The target is a DUF6265 domain-containing protein from Flavobacteriaceae, possibly a single domain of it: MKKVLLLYLVLVFISCKKEEKQTEVTTKNYEKIEELQWLVGSWTNITEEKQSFENWHKTNDSTLKAHSYTIVENDTVFAERVTLQQLDSTVAFTVVAYNQNDNKPVTFRLKPTNNGIFTFENLKHDFPSKISYSNPVKDSIHAWIEGKMDKEPITVDFYYKRAK

The starting binder is a nanobody, numbered sequentially along its chain: QVQLQESGGGLVQAGGSLRLSCAASEHIFRGYVLGWFRQAPGKEREFVAAINRVFGATYYADSVKGRFTISRDNAKRTQYLQMSSLKPEDTAVYYCAATRNYYRPLSEDDYDYWGQGTQVTVSS

All structures and binding effects here come from computation, not measurement.

Does a variant with T58I in CDR2 and Y102H in CDR3 bind less well than the starting design? No, it is predicted to bind far better, and becomes the incumbent, the design that changes are made on and judged against. Binder position 58 has no steady target contact as either residue. At 102, the smaller histidine keeps tyrosine's packing against target F78 and its backbone hydrogen bond to target Q100, but stops packing against Q100. The pose also shifts, with binder R30 moving its packing from target D75 to V72 and E73. A better overall fit may explain the gain, but neither change can be credited alone.

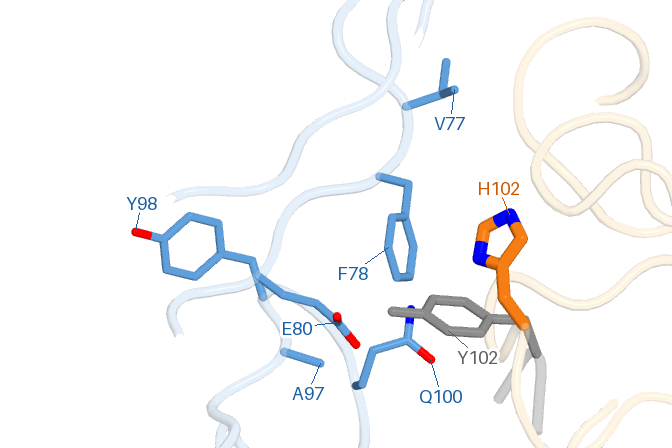
Binder Y102H beside target F78 and Q100, with the old side chain gray, the new one orange and target residues blue. Dashes in these pictures mark polar contacts in a single prediction; the discussion ignores those that don't recur across predictions.

Suppose G31I in CDR1 and R53Y and Y59F in CDR2 are added: would this be a poorer binder? Yes, a far poorer one by prediction, with no reliable pose. In the incumbent, G31 only grazes target V77, and Y59 rests against target M149 and I154. Binder R53 lies against target V72 and holds the loop residue E49 through a salt bridge and a hydrogen bond to its backbone. Tyrosine cannot supply that charge, and isoleucine may crowd a spot where glycine fits.

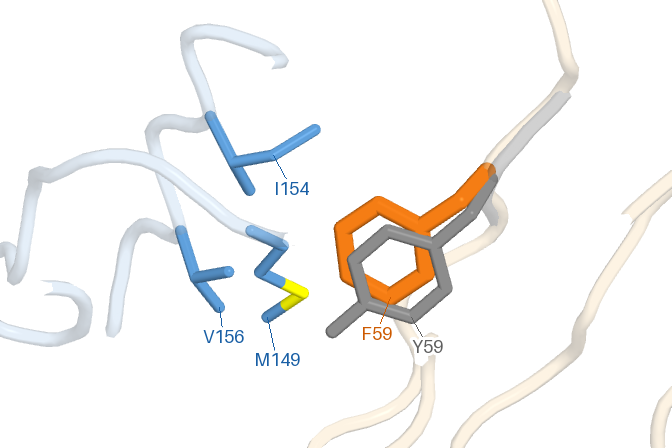
Y59F near target M149, I154 and V156, with the variant laid onto the earlier pose.

What do R53H, F55I and Y103M mean for target engagement? Probably much weaker engagement, and the model cannot place the binder with confidence. Besides altering R53, this round removes two aromatic rings. F55, in CDR2, sits on the target's strand residues F78, V156 and F158. Y103, in CDR3, lies against target F78, E80, F127, P128 and I145 and hydrogen-bonds to E80. Isoleucine and methionine are hydrophobic too, but may cover these surfaces less well than flat rings.

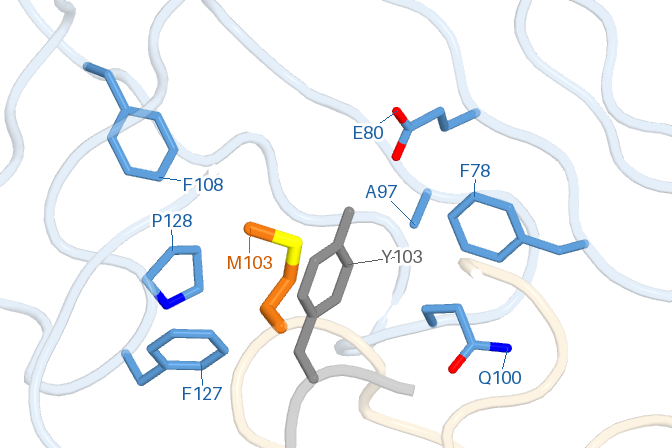
Y103M among target F78, E80, F127 and P128.

Should we worry that H102L and L106F, both in CDR3, might harm binding? Yes, binding is predicted to worsen. Leucine at 102 keeps the F78 contact and the backbone hydrogen bond, and also packs against target Q100. Phenylalanine at 106 extends from target M149 to F127 and I154. Yet other contacts go: binder F55 leaves target V156, Y59 leaves M149, and Y103 leaves I145. The new side chains may gain their contacts at their neighbours' expense.

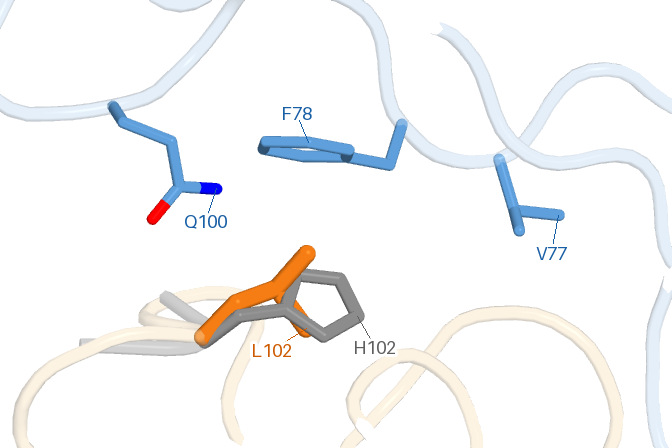
H102L beside target V77, F78 and Q100.

Does a variant with R100Q and Y103F in CDR3 bind less well than the incumbent? No, it is predicted to bind about as well, and the incumbent stays. Binder position 100 hydrogen-bonds to target Q100 through the backbone, which glutamine does just as arginine did. F103 loses the contacts with target E80 and I145, keeps F78, F127 and P128, and adds Q100. The ring therefore seems to matter more than tyrosine's hydroxyl.

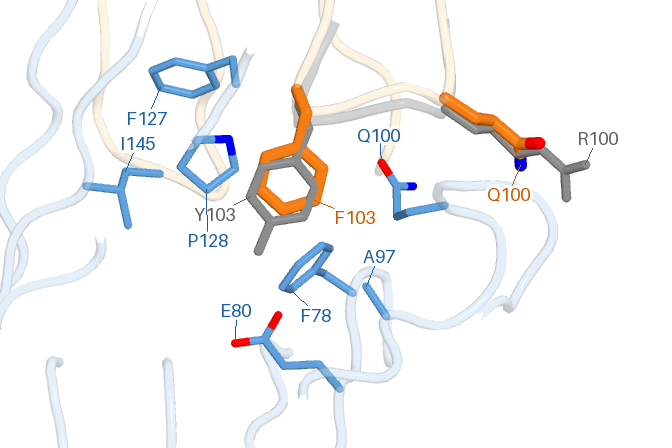
Binder Y103F and R100Q with target F78, E80, Q100, F127 and P128.

Suppose F55V accompanies Y103F: would the binder be poorer? Yes, it is predicted to be far poorer, and no dependable pose emerges. Since Y103F was tolerated in the previous round, suspicion falls on F55V. A short, branched valine probably cannot span target F78, V156 and F158 as phenylalanine does.

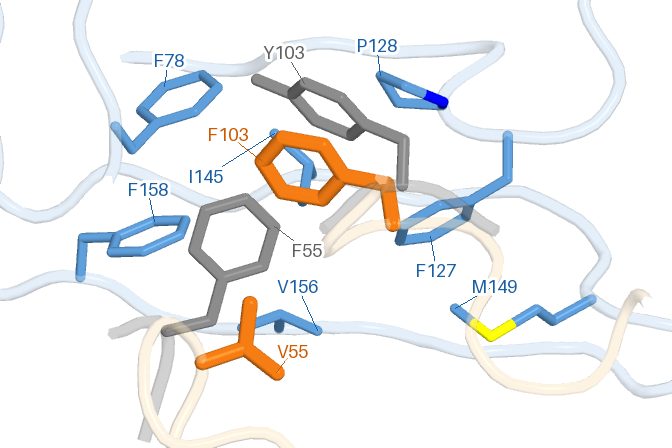
Y103F and F55V with target F78, F127, P128, V156 and F158.

What is the consequence of R30Y, F55Y and N101D for engagement? It is expected to be much weaker, with the binder's placement uncertain. R30, in CDR1, forms a salt bridge with target D75 that tyrosine cannot make. F55Y brings a polar hydroxyl to a hydrophobic patch, and N101D puts a negative charge on a CDR3 position that only brushes target Q100. Any of these could contribute.

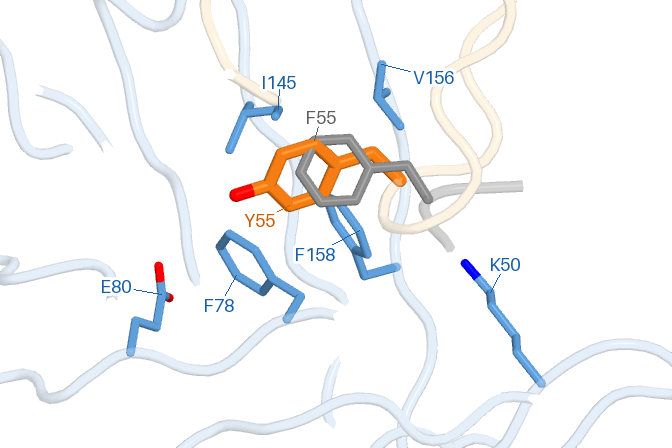
F55Y near target K50, F78, V156 and F158.

Is there reason to fear for binding with V54D and N101T? Yes, predicted binding falls sharply, and the model settles on no trustworthy pose. Binder V54, in CDR2, nestles against target T70 and F78, where an aspartate would give up water without an obvious compensating partner. That seems a likelier cause than the change at the peripheral N101, though the two are not separated.

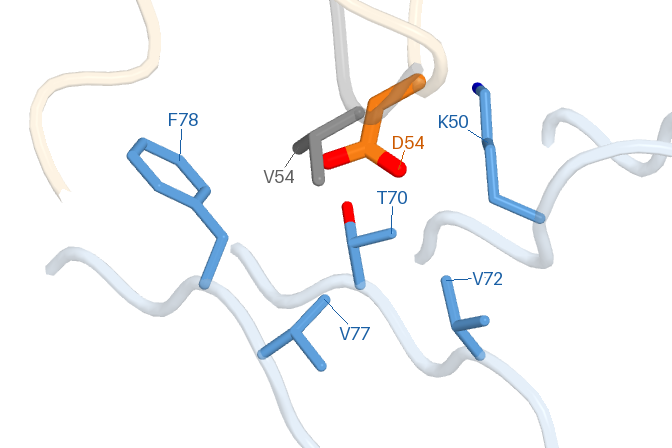
V54D near target T70, V72 and F78, with the variant laid onto the earlier pose.

Does the F55H, Y103F variant bind less well than the incumbent? Yes, far less well in the prediction, which yields no convincing pose. With Y103F tolerated earlier, position 55 is again the suspect. Histidine is flat and aromatic but smaller and more polar than phenylalanine, so a ring alone appears insufficient for the patch around target V156 and F158.

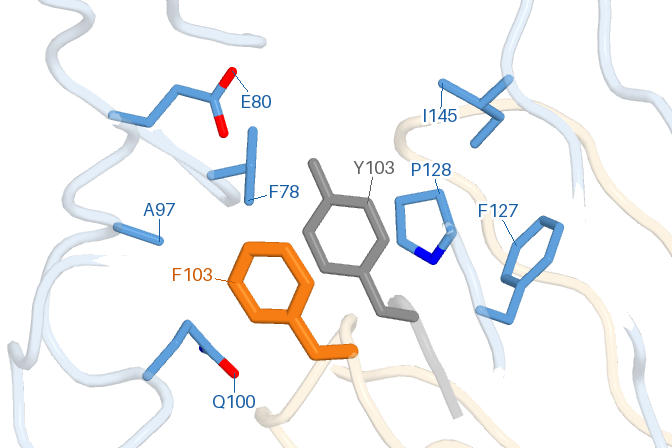
Y103F among target F78, E80, F127 and P128.

Suppose R30G and N101Q are present: would this become a poorer binder? Yes, the model makes it far poorer. Glycine loses R30's salt bridge with target D75 and its packing against V72 and E73, leaving only faint contact with V72 and V77. The binder's framework residue R77 also loses its salt bridge with target E73. Binder Q101 gains a hydrogen bond to the backbone of target N99, but this apparently cannot offset the loosened grip on the acidic residues.

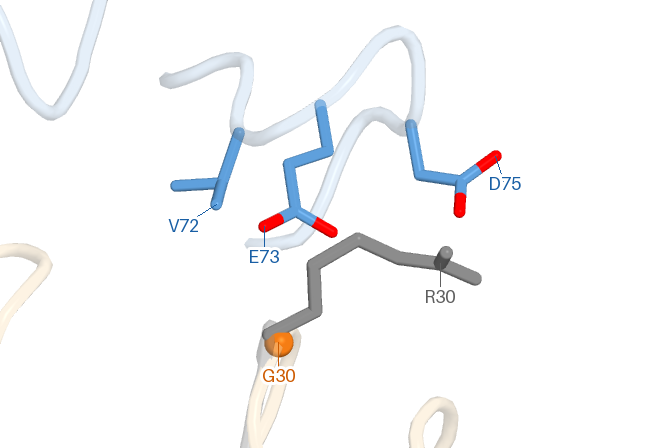
R30G beside target V72, E73 and D75.

How would Y59V and N101H affect engagement? They probably weaken it. Binder Y59 reaches target M149 and I154, whereas the shorter valine reaches only M149. H101 merely skims target N99 and Q100, adding little to what asparagine did. The lost coverage of I154 is the more evident explanation.

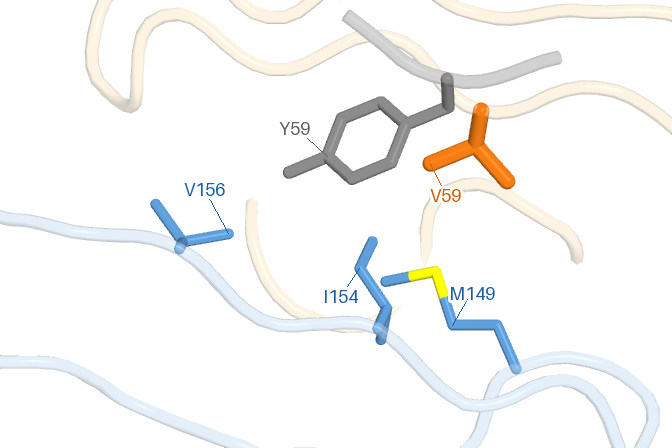
Y59V near target M149, I154 and V156.

Should R30Q, V54I and F55Y worry us? Yes, binding is predicted to be much worse, with no credible pose. Each change looks conservative, but glutamine lacks the charge that pairs with target D75, isoleucine adds bulk against T70 and F78, and tyrosine adds a hydroxyl near V156 and F158. Both rounds containing F55Y also remove R30, so their effects cannot be disentangled.

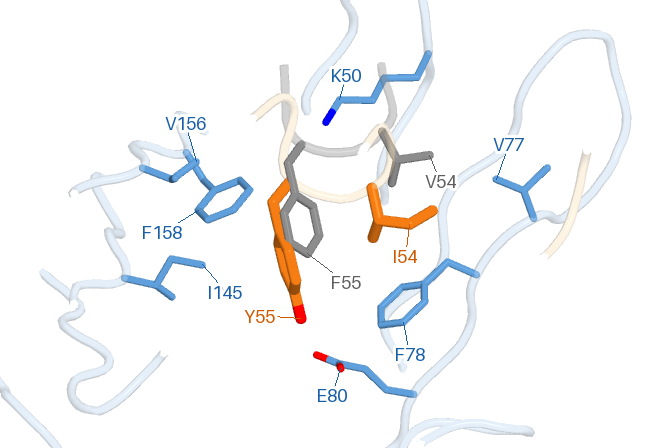
F55Y and V54I with target K50, V77, F78, V156 and F158.

Does a variant with R53L and R104F bind less well than the incumbent? Yes, its computed binding is far weaker. Leucine at 53 packs against target E49 and V72 but loses the salt bridge and hydrogen bond to E49. In CDR3, R104 has no lasting target contact, while phenylalanine there meets target F127. Packing seems a poor substitute for the polar grip on E49, although R104F, which removes another positive charge, may share the blame.

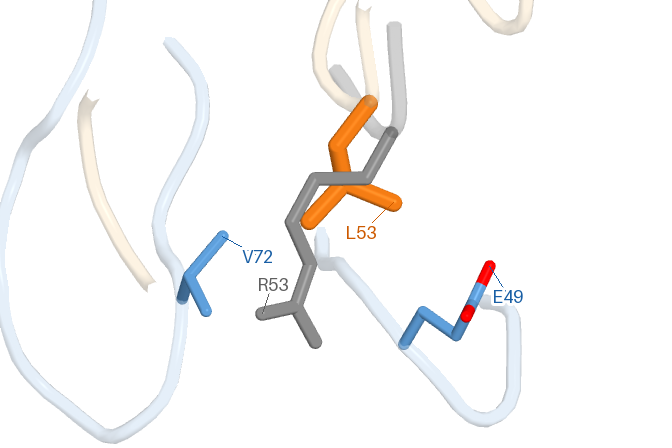
R53L beside target E49 and V72.

Suppose R53E, F55W and Y103R are introduced: would the binder be poorer? Yes, it is expected to be far poorer. Binder E53 brings a like charge toward target E49 and hardly makes contact, and binder R30 abandons target D75 for E49 and E73. W55 keeps phenylalanine's contacts and adds target I145. R103 forms a salt bridge with target E80 but gives up all the ring's packing. The charge reversal and the lost packing plausibly outweigh the gains, leaving tryptophan's own effect unknown.

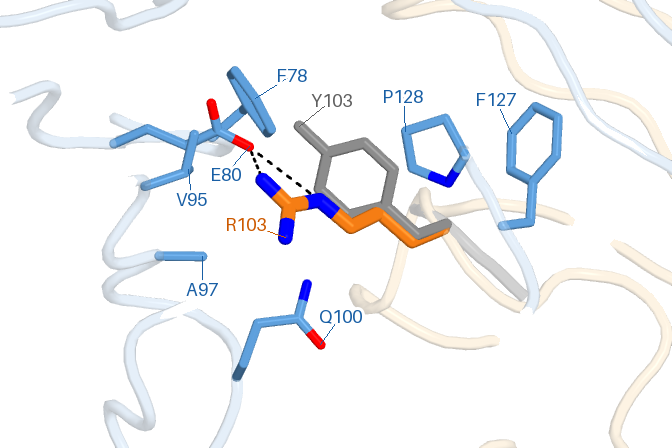
Y103R among target F78, E80, F127 and P128.

What follows for engagement from G31F, R100Q and H102F? Probably a large loss, with the pose left unresolved. R100Q was tolerated alongside Y103F, which points toward the other changes. A phenylalanine may not fit where binder G31 approaches target V77, and the one at 102 replaces histidine with a larger, nonpolar ring beside target F78 and Q100.

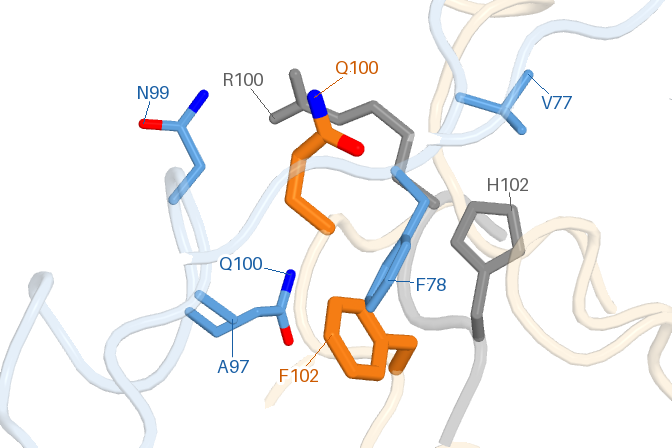
Binder H102F and R100Q with target V77, F78 and Q100.

Should we be concerned about A57S in CDR2 with Y103F and D110A in CDR3? No, predicted binding improves, and this variant becomes the incumbent. S57 rests against target V156 as alanine did, and binder position 110 has no steady target contact before or after. F103 loses target E80 and adds Q100, this time keeping I145 along with F78, F127 and P128. Removing D110's charge might suit a site with several acidic residues, but the contacts do not clearly explain the gain.

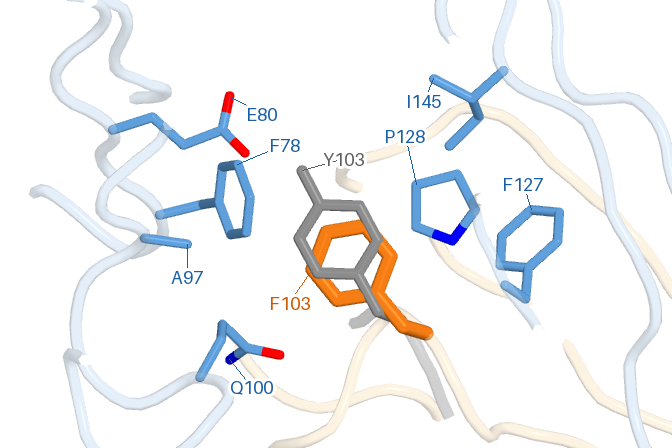
Y103F with target F78, Q100, F127, P128 and I145.

Does a variant with F55D and F103K bind less well than this incumbent? Yes, it is predicted to bind far less well, and in a different pose. Binder D55 trades phenylalanine's packing for a salt bridge with target K50, while K103 makes no steady contact. Replacing both rings with charges probably removes the hydrophobic anchors that set the binder's orientation.

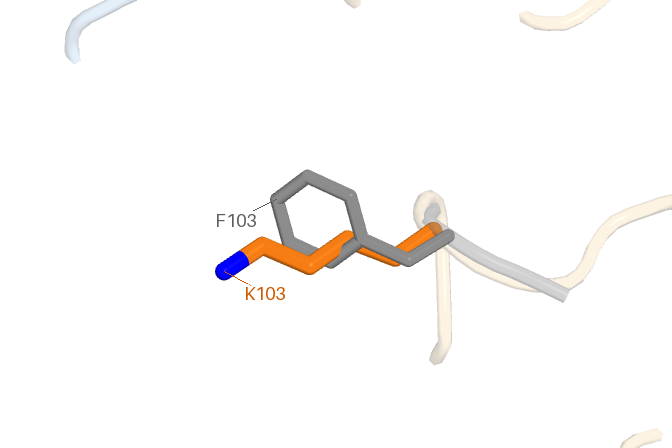
F103K, with the old binder laid onto the new pose and no target residue close enough to be drawn.

The best design overall carries A57S, T58I, Y102H, Y103F and D110A. It has a confidently modelled interface and is predicted to bind far better than the start: QVQLQESGGGLVQAGGSLRLSCAASEHIFRGYVLGWFRQAPGKEREFVAAINRVFGSIYYADSVKGRFTISRDNAKRTQYLQMSSLKPEDTAVYYCAATRNHFRPLSEDAYDYWGQGTQVTVSS

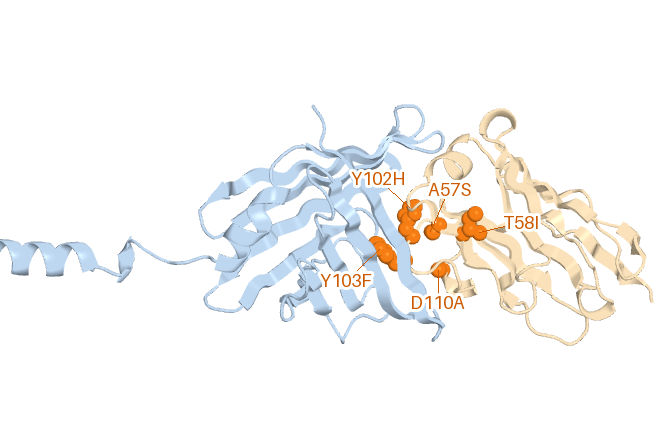
The final complex, with the target pale blue, the binder pale orange and the side chains that differ from the start as orange spheres.

For this target, the predictions favor hydrophobic rings over its nonpolar surface and positive charges beside its acidic residues. They favor phenylalanine at binder position 55, against target F78, V156 and F158, and phenylalanine or tyrosine at 103, against F78, F127, P128 and I145. Arginines at binder positions 30 and 53 pair with target D75 and E49, supported by framework R72 with E49 and R77 with E73. Around these, the favored binder has V54 against target T70 and F78, Y59 across M149 and I154, L106 on M149, and H102 on F78, with the backbone at 100 and 102 bonding to target Q100.

The predictions argue against losing the arginine at 30 or 53, shrinking or charging the rings at 55 and 103, adding bulk at G31, placing a charge at V54 or shortening Y59. Because the changes come in groups, these preferences are inferences, but a new contact repeatedly fails to rescue a variant that gives up an established one.